# Tuning an antibody Fv against a PadR family regulator

The target is a PadR family transcriptional regulator from Thermoprotei, possibly just one domain of it.

Target sequence: MTLREEPPLRRLKKKTGVECLWIYILAYLKSRDRYPYEIIHIIREKHGFDPGLVLPYVVFKKLEKANYVVSKTIGNRKYYSITDKGRRLLEDGLKYLEELVNSLKEAD

Starting Fv: VH: QVQLQESGPGLVKPSETLSLTCTVSGGSDEEDVNSWIRQPPGKGLEWIGYILGSGYKKYNPSLRSRVTISVDTSKNQFSLKLSSVTAADTAVYYCAREENRDDEYNFGFDIWGQGTMVTVSS VL: DIQMTQSPSSLSASVGDRVTITCQASQDDYGILNWYQQKPGKAPKLLIYDDTKLHTGVPSRFSGSGSGTDFTFTISSLQPEDIATYYCQQARNDFWTFGLGTKVDIK

Predicted starting complex, target first:
Amino acid sequence: MTLREEPPLRRLKKKTGVECLWIYILAYLKSRDRYPYEIIHIIREKHGFDPGLVLPYVVFKKLEKANYVVSKTIGNRKYYSITDKGRRLLEDGLKYLEELVNSLKEAD
Amino acid sequence: QVQLQESGPGLVKPSETLSLTCTVSGGSDEEDVNSWIRQPPGKGLEWIGYILGSGYKKYNPSLRSRVTISVDTSKNQFSLKLSSVTAADTAVYYCAREENRDDEYNFGFDIWGQGTMVTVSS
Amino acid sequence: DIQMTQSPSSLSASVGDRVTITCQASQDDYGILNWYQQKPGKAPKLLIYDDTKLHTGVPSRFSGSGSGTDFTFTISSLQPEDIATYYCQQARNDFWTFGLGTKVDIK
């Protein structure tokens, strides 16, 4: 069942979804290595938004350049692994979001 | 070795639907990016849209209301329908594809058909 | 919605000259930029992909540089067989687009 969303909420979902793909990518690399198209499918199925075809690959390249992930070709697939630096970034990001939500809930 | 071949009518009347098929020989993958591109005589290239073997698709916003791209994996074909054509739709139409090697998309077109001229004229 | 500015539209140069073609996007939208060569009556041929990478079998006199919004294609020493029209192409999540092209001739 799809509810109609007010424009401000739709914008929030875009800003925390497709425009913030790095956190989803790192989250799904936390437990095991994956190739990019696999993560694209997971995001569509579990989070209800389309990350697109091009943007995820650009984000993987940026994350690798910054050493948050590394890659290795196995067969005909390029697998990515999260690094210790990437795990810390993920943890910091999740902590930021949790603290933000709690702070807003407590606003007077 | 993958090869692409466009087929369809070379002449279409105004207001009718342009319909083309691209036949792929040499295999297909659900992750291959299959595109239609056109080029009016003496002008530049215009991307129309793409479809993956899985059915995921995107269209050029300027053409989106008139374009349908589909794939038939049983026949190794993908197709273009462009409705309500005018003389401005006269062009050489290409099918093109990125061959996915090692899951490293570059989102460029390294495999092209030879192109087919479609003229819109009454 | 043309957001790629390709310059120049045409040029003439002598064999051996360095040729430079530019493409500019209006904003950095996390796209990938590719370059193509098209000879009359032929389909385009991919030369440079992912901004700077040389496609298989392409001579090393061809190169690409730049990132973000400003991209440059260079032929380090123009050869007679390089007479063609050159196009940049950007792949973005929402749509893909070509530049208007640069026709390269030999004087």

The site centers on a helical stretch containing Leu53, Val54, Leu55, Tyr57 and Val58. Nearby are Tyr37, Arg44, Asp50, Lys61 and Lys62, plus a strand-and-loop segment from Thr73 to Lys78.

All structures and binding effects here are computed predictions, not measurements. Numbering is sequential along each chain. Binder residues are labeled heavy or light, and unlabeled residues are the target's. Each variant is built on the best design so far, called the parent.

## 1. Heavy E31R and light G31S

Heavy Glu31, in CDR-H1, lies against Tyr37 and salt-bridges Arg77, while light Gly31 has no steady contact. The pair is computed to bind more tightly and becomes the parent.

Heavy Arg31 hydrogen-bonds to the Asn76 backbone, despite sitting beside the like-charged Arg77, and light Ser31 stays uninvolved. Heavy Asp103 also gains a hydrogen bond to the Lys78 backbone. These backbone bonds may outweigh the lost salt bridge, though neither change is tested alone.

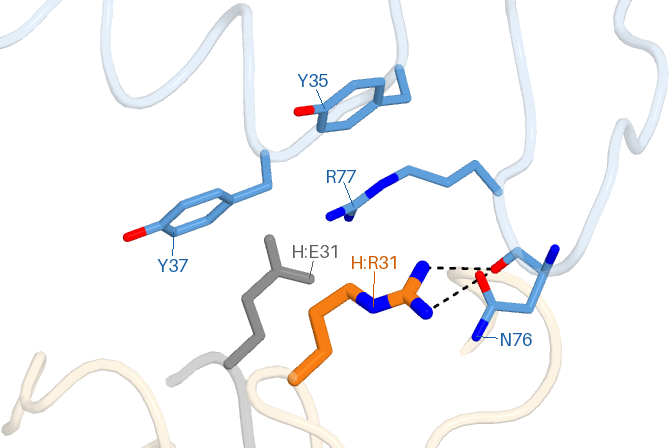
Heavy E31R near Tyr37, Asn76 and Arg77, with the old side chain gray, the new one orange and target residues blue. Only one of the repeated predictions is pictured each time, with dashes for its possible hydrogen bonds; the description keeps to bonds found in a majority of the models.

## 2. Heavy L52F and F107I

Heavy Leu52 (CDR-H2) touches Tyr37, and heavy Phe107 (CDR-H3) covers Leu53, Val54 and Tyr57. Predicted recognition is far poorer than the parent's.

The Fv adopts a different pose, with heavy Phe52 against Tyr79 and heavy Ile107 lacking a steady partner. Losing the ring from the hydrophobic center is a plausible cause.

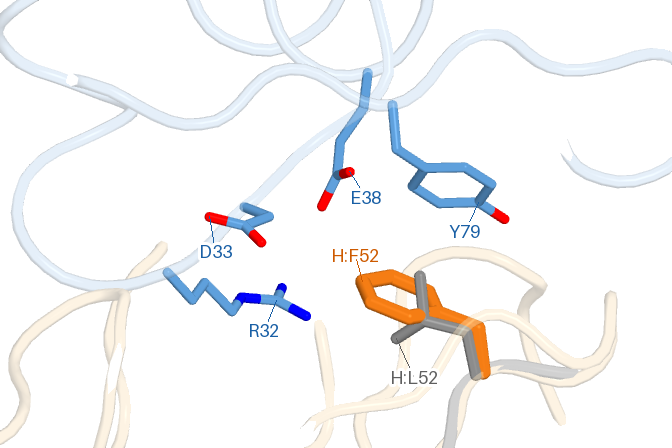
Heavy L52F near Asp33, Glu38 and Tyr79, with the old binder laid onto the new pose.

## 3. Heavy L52K

Heavy Leu52, the Tyr37 contact, now changes alone. This mutant should bind less avidly than the parent.

The lysine rests on Leu53 instead, while heavy Tyr56 loses its packing with Arg44 and heavy Lys58 its salt bridge to Asp50. A charge here seems to unsettle the rest of CDR-H2.

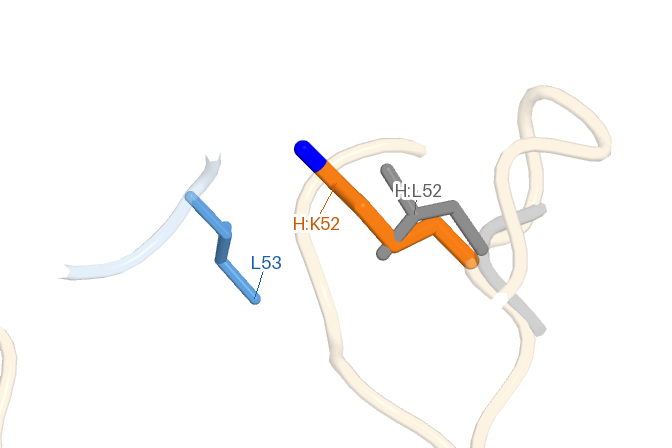
Heavy L52K beside Leu53, with the old binder laid onto the new pose.

## 4. Heavy Y50F, light I32P and light D94N

Heavy Tyr50 contacts Leu53, light Ile32 grazes Lys61, and light Asp94 (CDR-L3) hydrogen-bonds to the backbone of Leu53 and Val54. Judged against the parent, the changes diminish predicted binding.

The pose shifts. Heavy Phe50 reaches Leu53 and Val54, but neither new light residue holds a contact. Backbone amides near the start of a helix suit a carboxylate, so losing the aspartate may contribute.

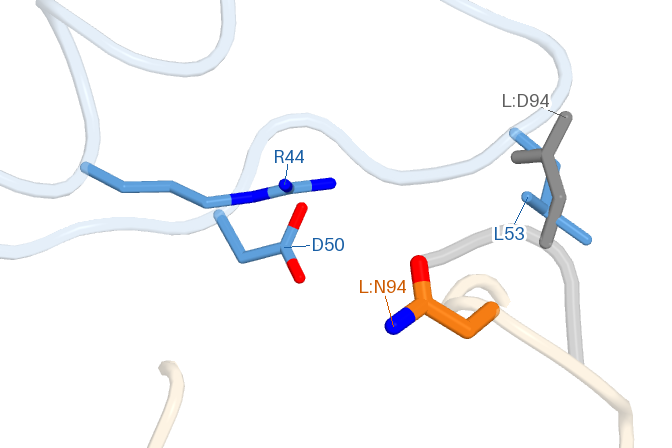
Light D94N near Arg44, Asp50 and Leu53, with the old binder laid onto the new pose.

## 5. Heavy R31E, heavy F107L and light F95I

Heavy Arg31 bonds to the Asn76 backbone, heavy Phe107 covers the hydrophobic center, and light Phe95 has no steady contact. This binder is predicted to underperform the parent badly.

Heavy Glu31 recovers the Arg77 salt bridge, but heavy Asp103 loses Lys78. Heavy Leu107 keeps Val54 and Tyr57 while missing Leu53, and light Ile95 makes no contact. Either heavy change could account for the drop.

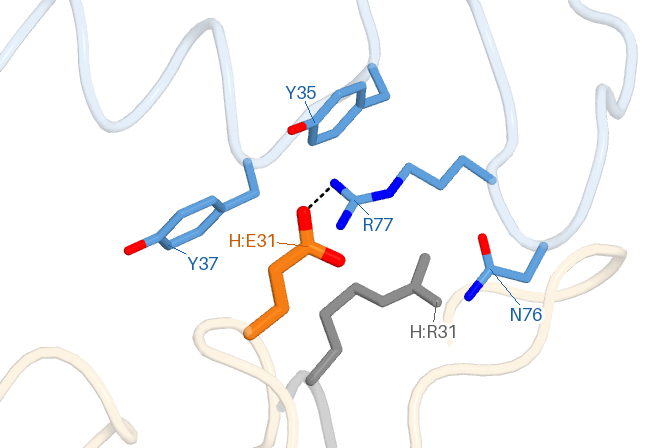
Heavy R31E among Tyr35, Tyr37, Asn76 and Arg77.

## 6. Light Y30F

Light Tyr30 (CDR-L1) has no steady contact in this parent. Computed binding is essentially unaltered, so the parent stays.

The phenylalanine settles against Leu55, Val58 and Lys62 without apparent benefit. The hydroxyl looks dispensable, and extra contact here does not guarantee a gain.

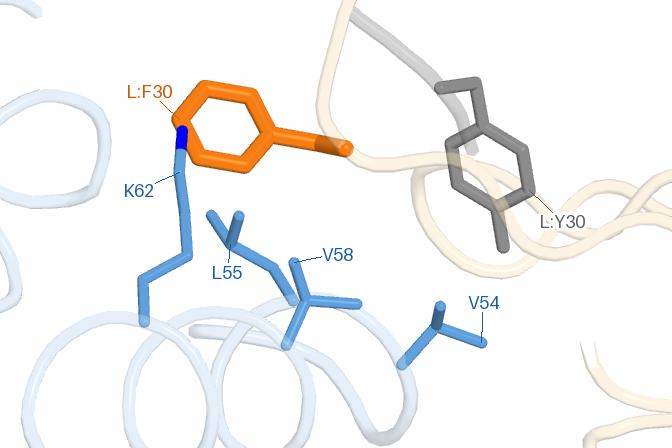
Light Y30F beside Leu55, Val58 and Lys62.

## 7. Heavy D102G

Heavy Asp102 (CDR-H3) leans on Thr73 and Asn76. Modelled recognition is about equal to the parent's, and the change is not kept.

Glycine only brushes Asn76, Arg77 and Lys78, which suggests the aspartate side chain contributes little.

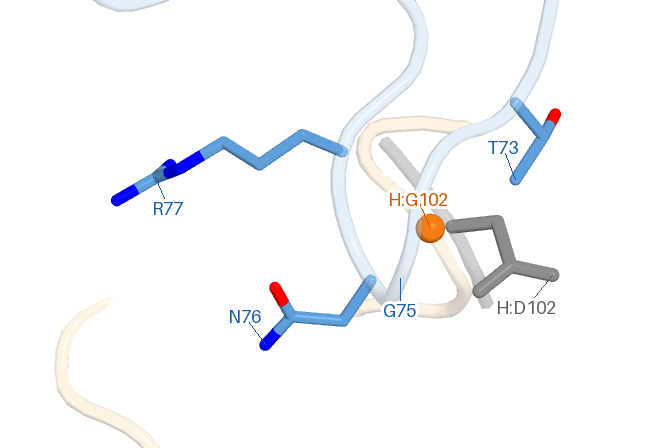
Heavy D102G near Thr73, Asn76 and Arg77.

## 8. Heavy V33L, heavy G53Y and light F95I

Heavy Val33 (CDR-H1) only just reaches Leu53, while heavy Gly53 and light Phe95 have no steady contacts. This mutant should bind more avidly, and it becomes the parent.

The longer heavy Leu33 sits properly against Leu53, whereas heavy Tyr53 and light Ile95 stay off the target. Better hydrophobic packing is the simplest explanation, but indirect help from the other changes remains possible.

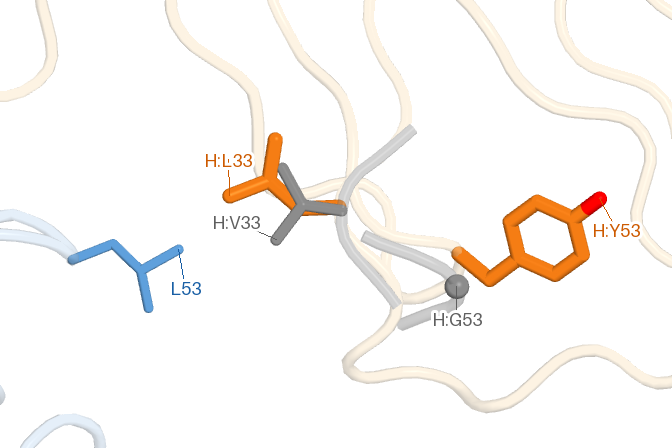
Heavy V33L and G53Y, with the target's Leu53.

## 9. Heavy L33K and light I32S

Heavy Leu33 contacts Leu53, and light Ile32 now contacts Val58. Against the parent, the pair confers greatly diminished binding in the model.

Heavy Lys33 still reaches Leu53, but heavy Phe107 loses it, and light Ser32 merely grazes Lys61. Putting polar groups in place of nonpolar ones probably spoils the fit to this hydrophobic surface.

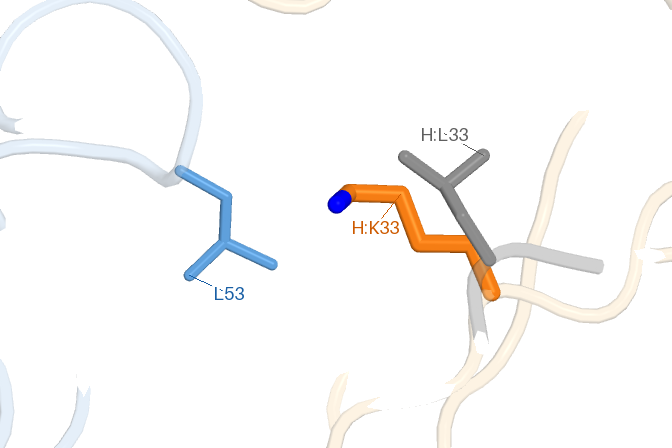
Heavy L33K against Leu53.

## 10. Heavy D29S, heavy L52G and light Y30L

Heavy Asp29 brushes Asn76, and heavy Leu52 touches Tyr37. In this parent, light Tyr30 spans Leu55, Val58, Val59 and Lys62. The variant is predicted to fall far short of the parent.

No reliable pose emerges, so contacts cannot explain the result. Stripping the heavy Leu52 side chain is one suspect, given variant 3.

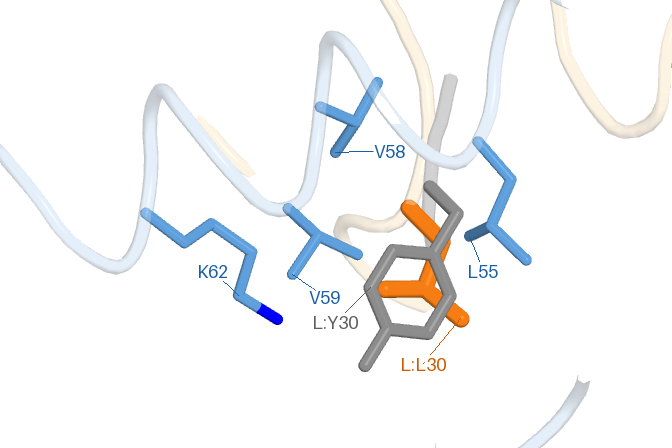
Light Y30L with Leu55, Val58, Val59 and Lys62.

## 11. Heavy L33D and light Y30H

Heavy Leu33 sits on Leu53, and light Tyr30 lies along the helix from Leu55 to Lys62. Computed binding is much weaker.

Again the complex cannot be placed confidently. As in variant 9, a charge beside Leu53 may be costly, though the histidine could share the blame.

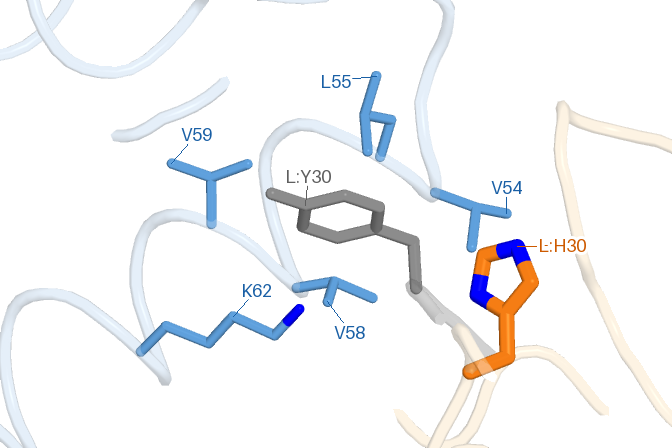
Light Y30H with Leu55, Val58, Val59 and Lys62.

## 12. Heavy D103M and light Y30R

Heavy Asp103 (CDR-H3) salt-bridges Arg77 and hydrogen-bonds to the Lys78 backbone, while light Tyr30 rests on the helix. Predicted recognition is far poorer than the parent's.

Heavy Met103 contacts Tyr35, Tyr37 and Arg77 but replaces neither polar interaction. Light Arg30 only skims Glu19, Val58 and Lys62. The basic strand probably prefers an acidic partner.

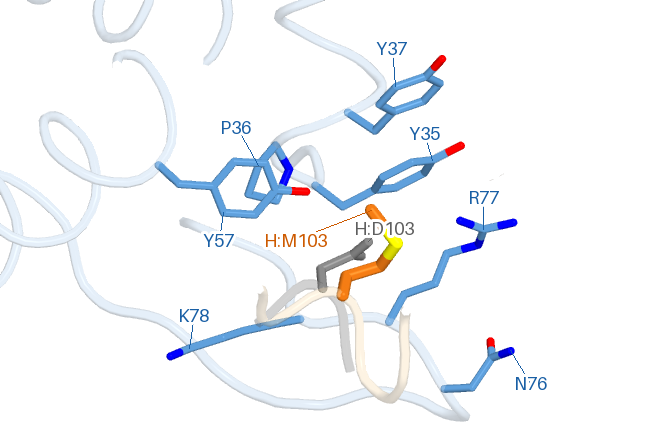
Heavy D103M among Tyr35, Tyr37, Arg77 and Lys78.

## 13. Heavy R31N, Y50S and N106W

Heavy Arg31 bonds to the Asn76 backbone, heavy Tyr50 contacts Leu53, and heavy Asn106 grazes Lys61. This mutant should bind much less avidly.

None of the new side chains finds a steady contact. The asparagine and serine are probably too short to do their predecessors' jobs, and the tryptophan offers no visible compensation.

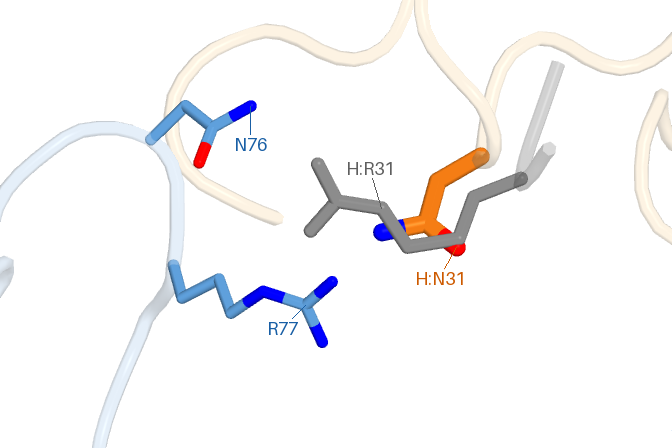
Heavy R31N near Asn76 and Arg77.

## 14. Heavy D29N, Y56K and Y105F

Heavy Asp29 brushes Asn76. Heavy Tyr56 lies against Arg44 and hydrogen-bonds to Asp50, and heavy Tyr105 contacts Leu53 and Tyr57, its backbone bonding to Lys61. Relative to the parent, expected binding is diminished.

Heavy Lys56 salt-bridges Asp50, but it sits near the positive Arg44, and heavy Lys58 loses its own bridge to Asp50. Heavy Phe105 hardly reaches Tyr57, and heavy Asn29 makes no contact. The new salt bridge looks like a swap, with tyrosine contacts lost besides.

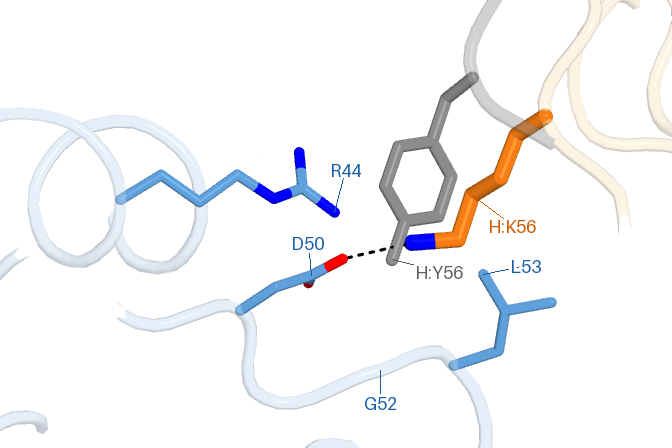
Heavy Y56K near Arg44, Asp50 and Leu53.

## 15. Heavy R31E, heavy Y50F and light D94T

Heavy Arg31 holds the Asn76 backbone, heavy Tyr50 touches Leu53, and light Asp94 bonds to the Leu53 and Val54 backbone. This binder is predicted to trail the parent by a wide margin.

There is no trustworthy pose to inspect. All these positions also changed in earlier unfavorable combinations, so the loss cannot be assigned to one.

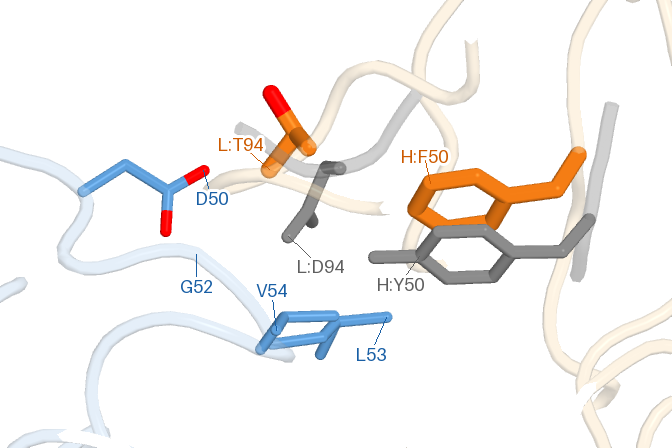
Light D94T and heavy Y50F with Asp50, Gly52, Leu53 and Val54.

## 16. Light Y30S, D50E and R92L

Light Tyr30 rests on the helix, light Asp50 grazes Lys61, and light Arg92 grazes Val54. Computed binding is about unchanged, and the parent stays.

Light Ser30 hydrogen-bonds to Lys62, light Glu50 salt-bridges Lys61, and light Leu92 still only skims Val54. The polar gains may offset the lost ring. Evidently light position 30 need not be aromatic, which cautions against blaming it for variants 10 to 12.

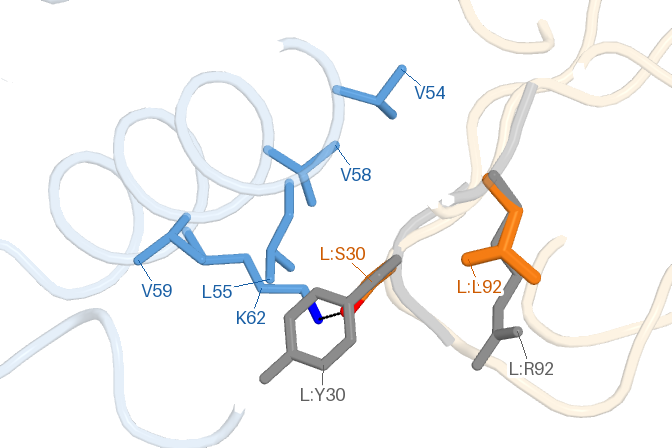
Light Y30S and R92L near Val54, Leu55, Val58 and Lys62.

## 17. Light R92Y

Light Arg92, in CDR-L3, makes only glancing contact with Val54. Predicted recognition improves, and this variant becomes the parent.

The tyrosine lies against Leu55, as does light Asn93 now, while light Tyr30 gives up that contact. A broad ring seems to cover this nonpolar residue in a way that neither arginine nor leucine does.

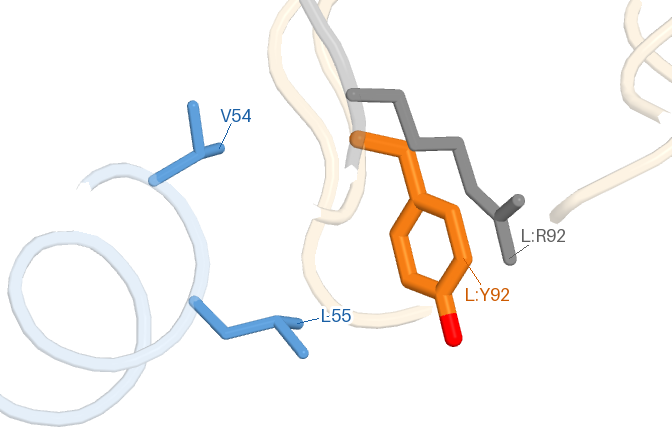
Light R92Y beside Val54 and Leu55.

## 18. Heavy F107I

Heavy Phe107, covering Leu53, Val54 and Tyr57, now changes alone. This mutant should bind far less avidly and is not kept.

The isoleucine has no steady contact. The salt bridge from heavy Lys58 to Asp50 disappears, as does the backbone bond from heavy Tyr105 to Lys61. Consistent with variants 2 and 5, a smaller aliphatic side chain apparently cannot fill the ring's place.

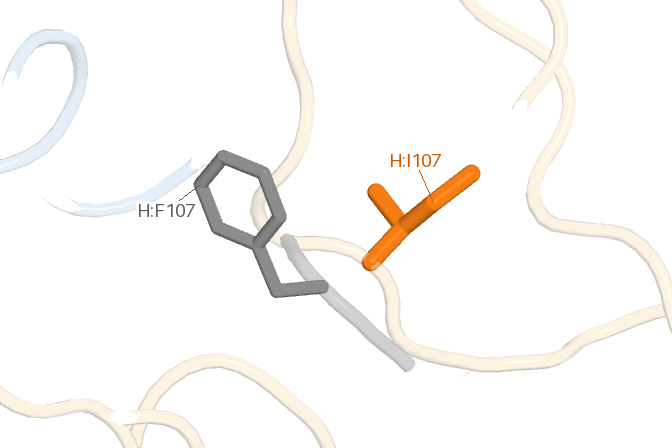
Heavy F107I, with the old binder laid onto the new pose and no target residue close enough to draw.

## What this target wants

The best design is variant 17, carrying heavy E31R, V33L and G53Y with light G31S, R92Y and F95I. It is predicted to bind far better than the starting Fv, with moderate confidence in the modelled interface.

Final Fv: VH: QVQLQESGPGLVKPSETLSLTCTVSGGSDERDLNSWIRQPPGKGLEWIGYILYSGYKKYNPSLRSRVTISVDTSKNQFSLKLSSVTAADTAVYYCAREENRDDEYNFGFDIWGQGTMVTVSS VL: DIQMTQSPSSLSASVGDRVTITCQASQDDYSILNWYQQKPGKAPKLLIYDDTKLHTGVPSRFSGSGSGTDFTFTISSLQPEDIATYYCQQAYNDIWTFGLGTKVDIK

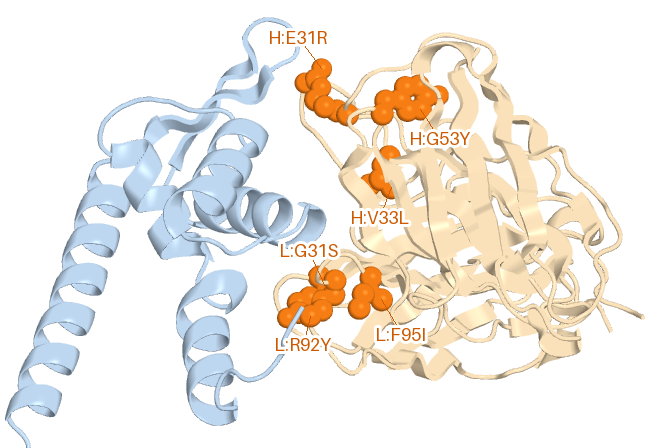
The final complex, with the target pale blue, the binder pale orange and side chains that differ from the start as orange spheres.

The predictions favor hydrophobic cover over Leu53, Val54, Leu55 and Tyr57. Single changes support phenylalanine at heavy 107, tyrosine at light 92 and leucine over lysine at heavy 52. Combined changes suggest leucine at heavy 33, isoleucine at light 32 and tyrosines at heavy 50, 56 and 105.

Around that center, they favor polar anchors, though this evidence also comes from combinations. Light Asp94 binds the helix backbone, heavy Asp103 meets Arg77 and Lys78, and heavy Arg31 reaches the Asn76 backbone. Heavy 102 and light 30 look more forgiving.

The changes to avoid, on these predictions, are removing the heavy Phe107 ring, placing charges at heavy 33 or 52, and giving up backbone hydrogen bonds or ring contacts for a new salt bridge at heavy 31 or 56.